Recognition of a family C78 peptidase by a nanobody

The target is a eukaryotic peptidase of family C78, or possibly one domain of it: MQNGIDDAGALTYLNFAGWGCAYRSLQSIWSWFILNGFTDKPVPTHLDIQKCLVEIKDKEEKFIGSRQWIGSTEIGFVLDHMLGIESRYIVTNSGGEVAERARELLQHFQTVGSPVMIGGAQLAHTILGVDFDENSGECKFLVLDPHYTGSEDLKTVLSKGWCGWKPASFWHTEHFYNIVLPQTPTNVL

The starting binder is a nanobody, numbered sequentially along its chain: QVQLVESGGSLVQPGGSLRLSCAASGRTLDEFSMGWFRQAPGKEREFVAAIRWSDGSTNYADSAKGRFTLSRDNTKNTVYLQMNSLKPDDTAVYYCAALIKSVGYVKASYAVYWGQGTQVTVSS

Predicted complex (target, then binder):
């Protein structure tokens, strides 16, 4: 909704508040599984995600309908419970450690290829790729805009400016980061 | 990195008790749950109990409920598993794990770090 124009004369910005970024990251990851033929189950709403977390006893009933945050662990739980998709996890002390673990992320994108969610510094980001400069050893991260709500393929997302390459310094040195790496079924690939 | 050292594994008679300890070092535990898993020979590693470090919430496998108690000492970064009314079926290597932050939905695949294991044998 960057244009500010709507079809009914009403401006609708769903989940514009910062508390929704991780919910959107989960929805983006889910869309990737649909587009790549791993599931035909529809993308869950915020309420569907919250109901799942209560059903598995991760959250209390009052969580449903709230504006409470979720993190990388909750994304992994929802994918596991609703789709049967297991995830790998990386827990870091700092943004510097995120950069040190970039080879694991590169291997993930080269083998599995699913989008990855990173949570920390009170924000949630979706990482779509990692690039290494083999001469310098420096790395960059392809990060999806947290306000992106479409289900378009990567080429369209790049051409419309919804994501960009970020240097390793994008990750804050004084913050923990938790990363979820959704896996595909081994027998399907 | 987190380093986990288990202790307290021993040979006991059926009906006996043991207390396992797991000391964690290397970083704060606030972003983790701490748990115990066990693996008997020829079997897969199975969940026993977990505690979410941030709020102390606990969860127990059905095989452990009523017999095992998980507790923690925040000042020592140590989790304890008190095992009572031990049965021969409890014989296993017990592994401490640092898990992604959860207590209600726990699997071995959620472990980020593992300890070396401590042997518990329940035999006459």
């Amino acid at each position: 909704m960057q244009n500010g124009i709507d079809d009914a004369g009403a401006l609708t910005y769903l989940n514009f508040a910062g508390w929704g970024c991780a919910y959107r990251s989960l929805q983006s990851i889910w869309s990737w599984f649909i587009l790549n033929g791993f599931t035909d189950k529809p993308v869950p709403t915020h309420l569907d995600i919250q109901k799942c977390l209560v059903e598995i006893k991760d959250k209390e009933e009052k969580f449903i309908g709230s504006r409470q945050w979720i993190g990388s662990t909750e994304i992994g739980f929802v994918l596991d419970h609703m789709l049967g998709i297991e995830s790998r996890y990386i827990v870091t002390n700092s943004g510097g450690e995120v950069a040190e673990r970039a080879r694991e992320l590169l291997q993930h994108f080269q083998t599995v290829g699913s989008p990855v969610m990173i949570g920390g510094a009170q924000l949630a980001h979706t990482i779509l790729g990692v690039d290494f400069d083999e001469n310098s050893g420096e790395c960059k991260f392809l990060v999806l805009d947290p306000h992106y709500t479409g289900s378009e393929d990567l080429k369209t997302v790049l051409s419309k400016g919804w994501c960009g390459w970020k240097p390793a310094s994008f990750w804050h040195t004084e913050h923990f980061y938790n990363i979820v790496l959704p896996q595909t079924p081994t027998n399907v690939l | 990195q987190v380093q986990l050292v288990e202790s307290g594994g021993s040979l006991v008679q059926p009906g006996g008790s043991l207390r396992l300890s797991c000391a964690a070092s290397g970083r704060t535990l606030d972003e983790f749950s701490m748990g115990w898993f066990r693996q008997a020979p020829g079997k897969e590693r199975e969940f026993v109990a977990a505690i979410r470090w941030s709020d102390g919430s606990t969860n127990y496998a059905d095989s452990a409920k009523g017999r095992f108690t998980l507790s923690r000492d925040n000042t020592k970064n140590t989790v304890y598993l008190q095992m009572n009314s031990l049965k021969p079926d409890d014989t296993a290597v017990y592994y401490c794990a640092a898990l992604i932050k959860s207590v209600g939905y726990v699997k071995a695949s959620y472990a980020v770090y593992w300890g070396q294991g401590t042997q518990v044998t329940v035999s006459s």

All structures and outcomes here come from computational prediction, and none has been measured in an assay.

Round 1. The mutation Y105N, in the binder's CDR3 loop, makes predicted affinity fall. The tyrosine packs against the target's helical residues I56 and F77, whereas the small, polar asparagine finds no stable partner. Binder K101 and V112 gain packing, but binder S102 leaves F77, and binder E31 and Y110 lose their hydrogen bonds. The hydrophobic patch probably needs more nonpolar surface than asparagine offers. The starting design remains the reference, the best design so far.

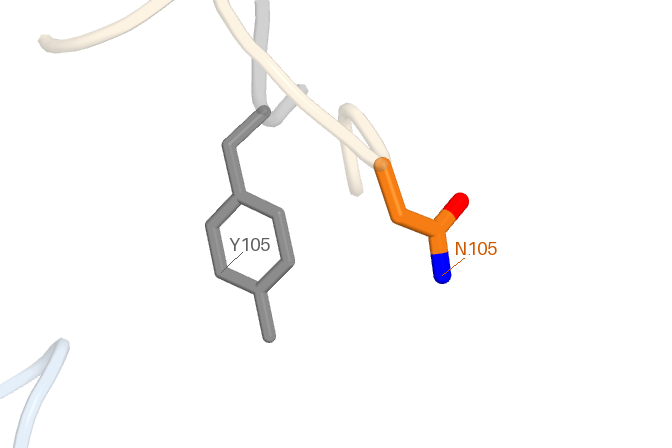
Y105N is shown with the old binder laid onto the new pose and the old side chain in gray, the new in orange; target residues, blue in these close-ups, are too distant to appear here. Dashes in these pictures mark polar contacts in a single prediction; the text counts only contacts that most of the models share.

Round 2. With K101S in CDR3, predicted affinity decreases sharply. The lysine only grazes target T73, yet with serine the binder has no confidently predicted position on the target. So marginal a contact does not explain the loss. Lysine may support the loop's shape or contribute a useful charge, and it is retained.

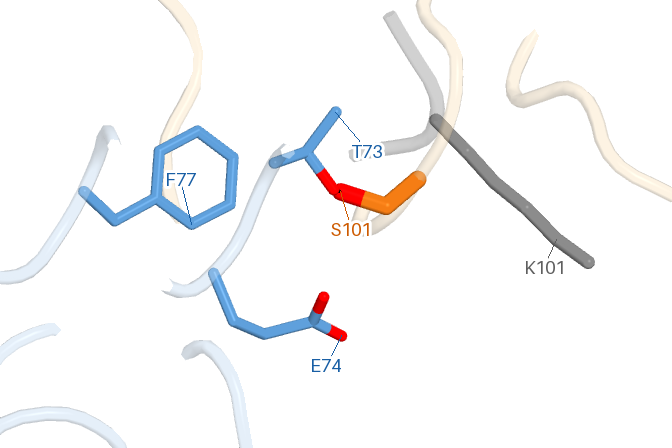
K101S is shown with target T73, E74 and F77.

Round 3. Predicted affinity rises with R27N in CDR1. The arginine hydrogen-bonds to the backbone of target V91 and to N93 in a nearby target loop, while asparagine keeps only the N93 bond. The contacts alone do not account for the gain, although a short amide may make that bond with less loss of freedom than a long, flexible arginine. The mutant becomes the reference.

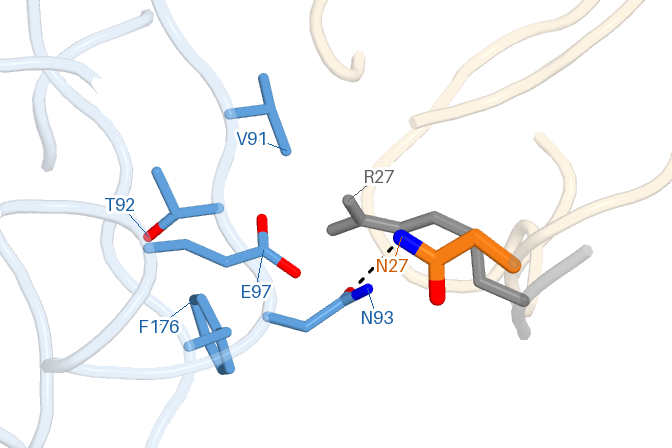
R27N is shown with target V91, T92, N93, E97 and F176.

Round 4. The CDR3 mutation G104N increases predicted affinity. Glycine, which has no side chain, merely brushes target I56. Asparagine forms a hydrogen bond to the backbone of K57, in the adjoining target loop. Backbone groups in loops are often available to polar partners, and the new bond plausibly anchors this part of CDR3. N104 joins N27 in the reference.

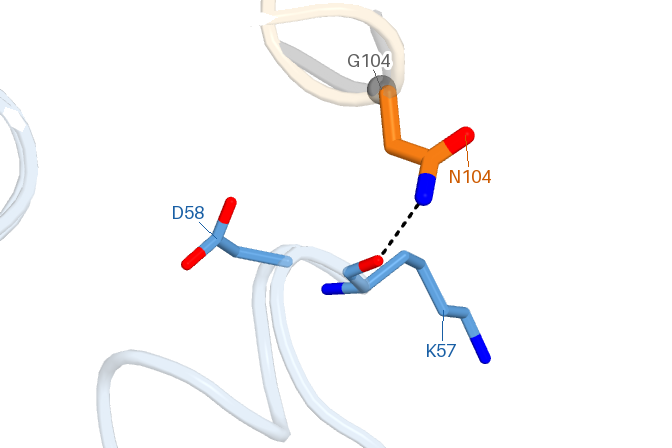
G104N is shown with target K57 and D58.

Round 5. S102F, also in CDR3, brings a large fall in predicted affinity. Serine rests against target F77, but the phenylalanine makes no lasting contact. Binder K101 now forms a salt bridge with target E74 while approaching the like-charged target K59. Binder N104 gains packing on target I56, but binder Y105 and Y110 lose packing and binder E31 loses its hydrogen bond. The ring seems too bulky for this spot and probably displaces the loop, so serine stays.

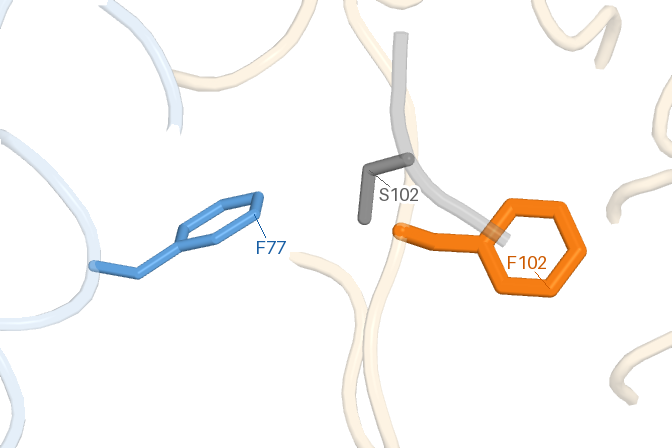
S102F is shown with target F77.

Round 6. When CDR3 receives I100P, predicted affinity decreases greatly. Isoleucine spans target T73 and F77 on a helix and Y89 on a strand, and proline keeps T73 and Y89 but misses F77. New hydrogen bonds from binder S102 and Y105 to target D58 and D80 do not compensate. Proline has a shorter reach and constrains the backbone, either of which could spoil the fit. The reference is unchanged.

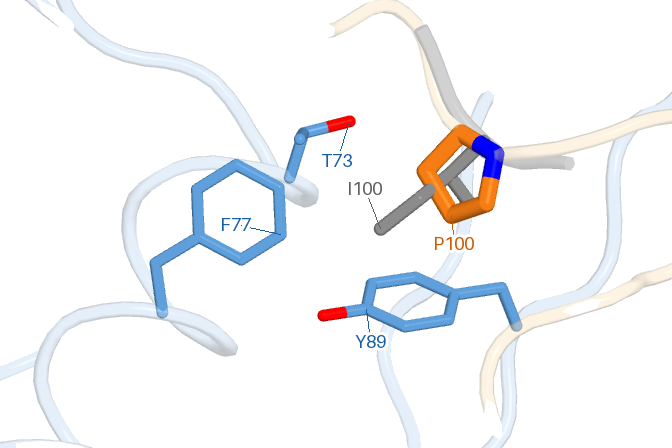
I100P is shown with target T73, F77 and Y89.

Round 7. Predicted affinity falls steeply with N104W in CDR3. Tryptophan packs against target K57 but gives up the asparagine's hydrogen bond to that residue's backbone. Glycine also lacks this bond and also fares worse than asparagine, which suggests that the position rewards a compact polar partner for the target loop more than added surface. N104 is kept.

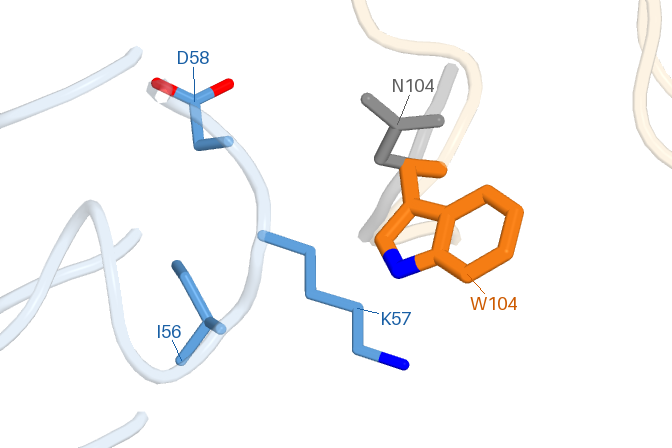
N104W is shown with target I56, K57 and D58.

Round 8. The CDR1 mutation E31I causes a large decrease in predicted affinity. Glutamate packs on target F176 and hydrogen-bonds to N178 on a target strand. Isoleucine keeps the F176 contact and adds target V91, but its side chain cannot form a hydrogen bond. Glutamate probably suits the site because its aliphatic stem can lie against the ring while its carboxylate engages the amide. It remains in the reference.

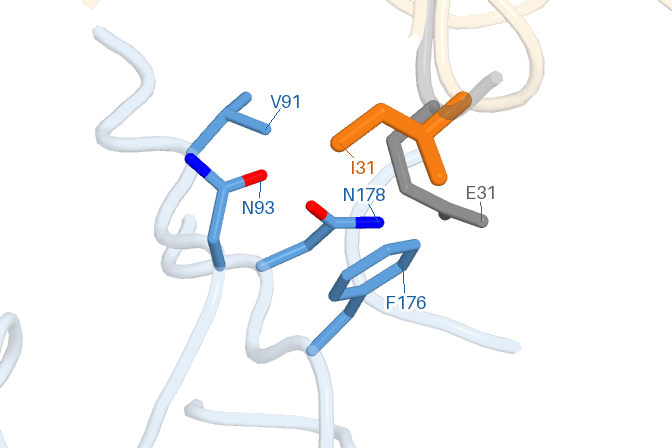
E31I is shown with target V91, N93, F176 and N178.

Round 9. With Y105L in CDR3, predicted affinity is about the same. Leucine preserves the tyrosine's packing on target I56 and F77 and also touches target D58, while binder Y110 loses contact with target Y89. In this background, an aliphatic side chain can evidently stand in for the ring. Since it brings no clear gain, the reference keeps tyrosine.

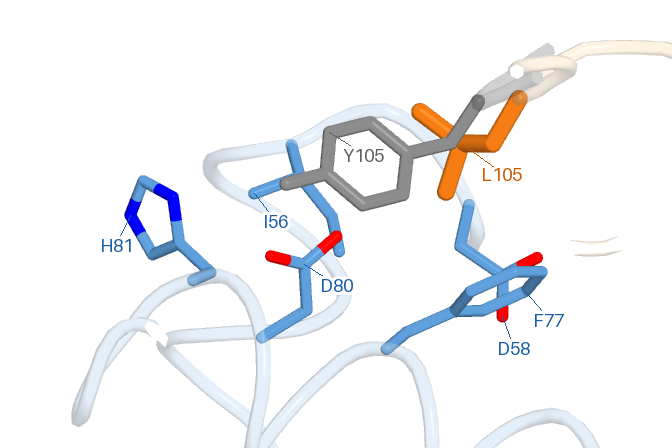
Y105L is shown with target I56, D58, F77, D80 and H81.

Round 10. Y105F, which removes just the hydroxyl, makes predicted affinity fall. Phenylalanine packs on target I56 and F77 as tyrosine does. Binder V112 gains contact with target V91, and binder Y110 loses target Y89. Leucine also lacks a hydroxyl and also costs that Y89 contact without a penalty, so neither change is a sufficient explanation. The cause is unclear, and the mutation is dropped.

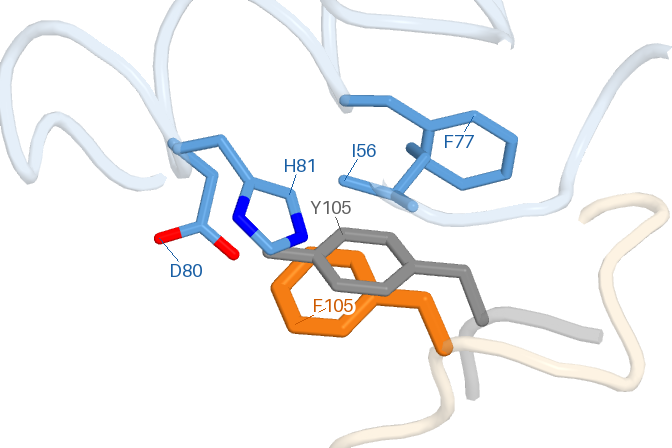
Y105F is shown with target I56, F77, D80 and H81.

Round 11. Predicted affinity decreases markedly with Y110R in CDR3. The tyrosine lies against target F77 and Y89 and hydrogen-bonds to target D80. Arginine keeps only F77 and forms no salt bridge with D80, despite the opposite charge. Binder I100 and S102 find new contacts, but binder N104 loses its bond to the target backbone. A flexible, charged chain is probably a poor substitute for a ring between aromatic neighbors, and the reference stands.

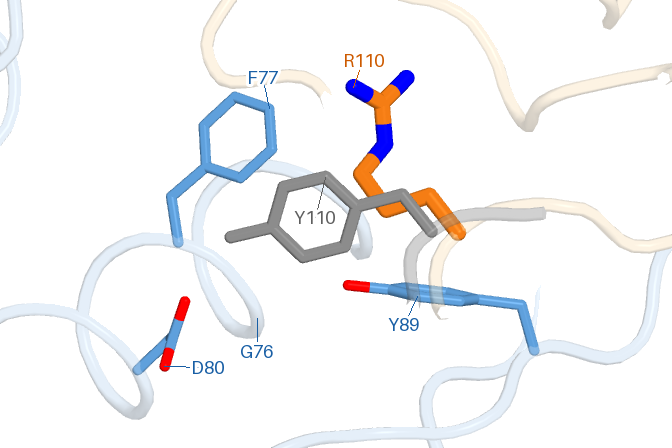
Y110R is shown with target G76, F77, D80 and Y89.

Round 12. On making the mutation Y110F, predicted affinity rises. Phenylalanine retains target F77 and Y89, and packs against target D80 in place of hydrogen-bonding to it. Meanwhile, binder Y105 gains both packing and a hydrogen bond with D80. Removing the hydroxyl may let the ring settle more closely while the other tyrosine takes over as the carboxylate's partner. F110 is carried forward with N27 and N104.

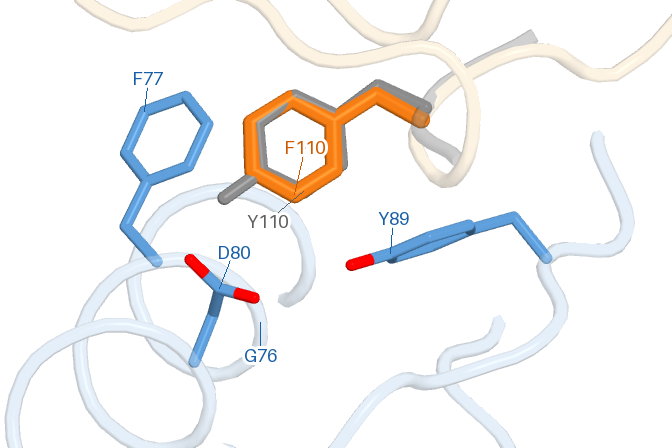
Y110F is shown with target G76, F77, D80 and Y89.

Round 13. Enlarging that ring with F110W leads to a steep fall in predicted affinity. Tryptophan touches the same target residues, F77, D80 and Y89, but the neighboring binder residue S109 loses its packing on E86 in a target loop. This modest change hardly explains so large an effect. The indole may be too broad to sit without shifting the surrounding CDR3. Phenylalanine is retained.

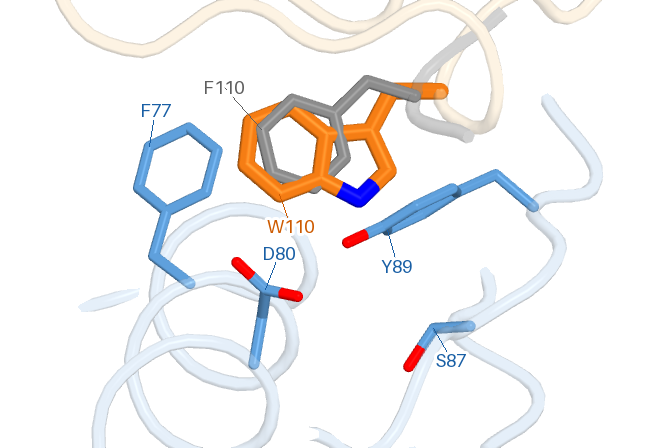
F110W is shown with target F77, D80, S87 and Y89.

Round 14. Predicted affinity decreases with Y105A. In the current reference, this CDR3 tyrosine packs on target I56, F77 and D80 and hydrogen-bonds to D80. Alanine reaches only F77. A methyl group can neither cover the patch nor engage the carboxylate, which probably accounts for the loss, and Y105 stays.

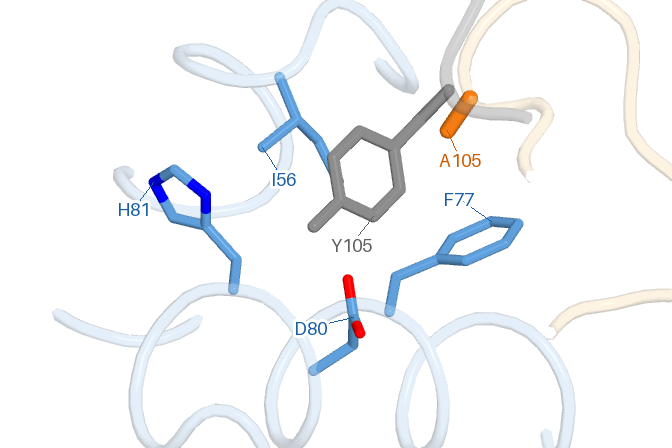
Y105A is shown with target I56, F77, D80 and H81.

Round 15. With F110L in CDR3, predicted affinity falls a long way. Leucine still packs on target F77 and Y89 but no longer touches target D80. Taken with arginine, tyrosine and tryptophan, this suggests that hydrophobicity alone is insufficient and that the site favors a flat, six-membered ring. The reference keeps F110.

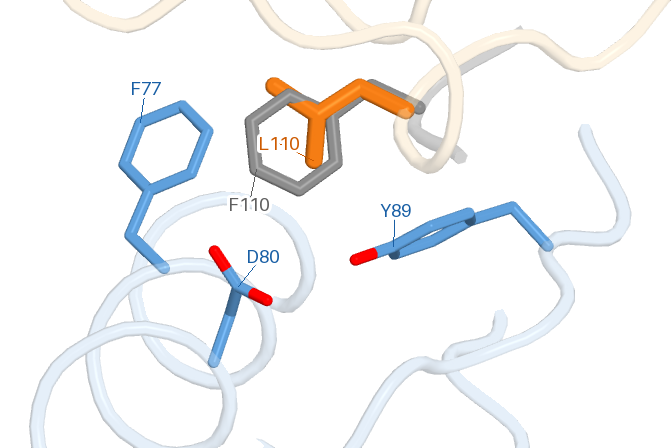
F110L is shown with target F77, D80 and Y89.

Round 16. Y105I in CDR3 decreases predicted affinity. Isoleucine packs on target I56, D58 and F77 but loses the tyrosine's hold on target D80. Binder V112 gains target Y89, while binder N104 loses packing on target K57 and binder F110 loses D80 and Y89. Leucine made the same direct contacts at no cost, though before Y105 had bonded to D80. The difference could therefore reflect that background or isoleucine's branching near the backbone. Tyrosine remains.

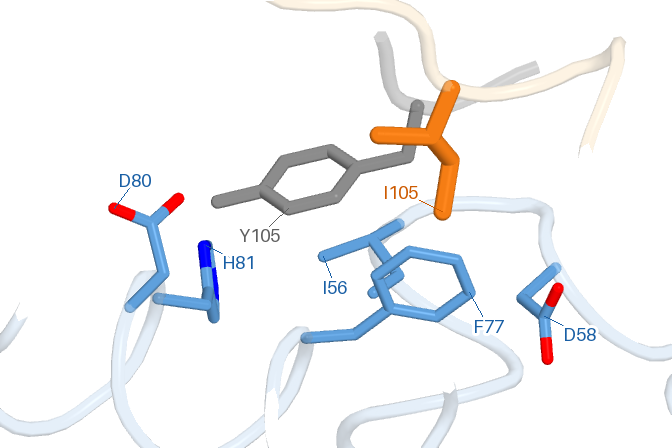
Y105I is shown with target I56, D58, F77, D80 and H81.

Round 17. A large fall in predicted affinity follows I100F in CDR3. Isoleucine now packs on target T73 and Y89. Phenylalanine keeps T73 but exchanges Y89 for target N178, and binder E31 loses its hydrogen bond to N178. The ring may crowd out that polar interaction. Since proline also fares badly, the position seems to need isoleucine's particular size and shape, and it is left unchanged.

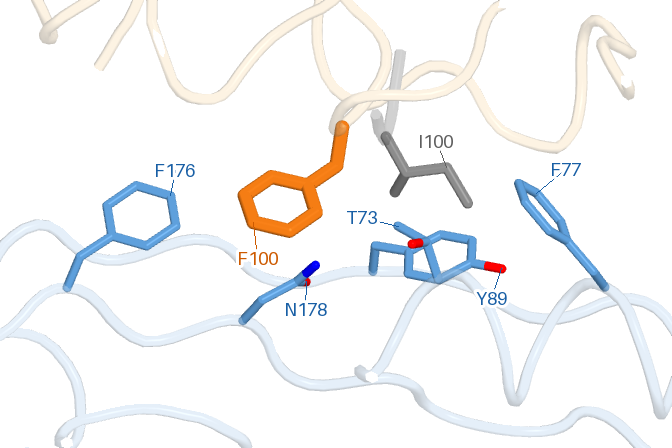
I100F is shown with target T73, F77, Y89, F176 and N178.

Round 18. With V112Y in CDR3, predicted affinity decreases sharply. Valine touches only target V91, whereas tyrosine spreads over target Y89, I90, V91 and N178 and hydrogen-bonds to N178. However, binder E31 loses its own bond to N178, binder S109 leaves target E86, and binder F110 leaves target D80. The tyrosine appears to win its contacts at the expense of better ones, so valine is kept.

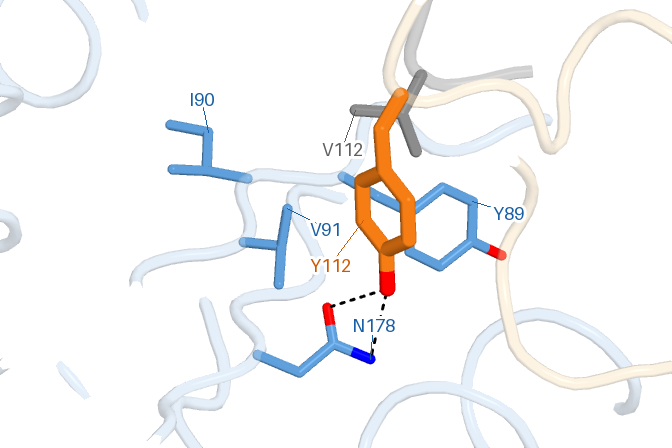
V112Y is shown with target Y89, I90, V91 and N178.

The best design overall is the reference from round 12, carrying R27N, G104N and Y110F. Its interface is confidently modelled, and its predicted affinity is far higher than that of the starting nanobody: QVQLVESGGSLVQPGGSLRLSCAASGNTLDEFSMGWFRQAPGKEREFVAAIRWSDGSTNYADSAKGRFTLSRDNTKNTVYLQMNSLKPDDTAVYYCAALIKSVNYVKASFAVYWGQGTQVTVSS

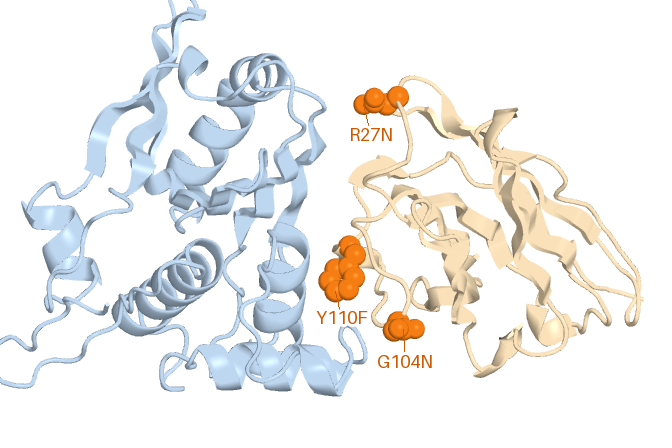
The final complex is shown with the target in pale blue, the binder in pale orange and the side chains that differ from the start as orange spheres.

For this target, the predictions favor a closely fitted CDR3 across the helix bearing F77 and D80 and the strand bearing Y89 and V91. Binder position 110 does best with phenylalanine, against F77, D80 and Y89. Position 105 favors tyrosine, which covers target I56 and F77 and bonds to D80, although leucine was tolerated alongside Y110. Position 100 favors isoleucine against target T73 and Y89, and positions 102 and 112 favor the small serine and valine over aromatic rings. Binder K101 is worth keeping despite its scant contact. Binder K107, in a salt bridge with target D80, and binder F32 and S109, on target V91 and E86, also contribute contacts but were not varied.

Around this core, the predictions favor specific polar partners: binder N27 for target N93, binder N104 for the backbone of target K57, and binder E31 for target F176 and N178. They disfavor added bulk at binder positions 100, 102, 104, 110 and 112, proline at 100, leucine or arginine at 110, and small side chains at 105. Above all, they disfavor new packing that comes at the cost of an established hydrogen bond to target N178 or K57.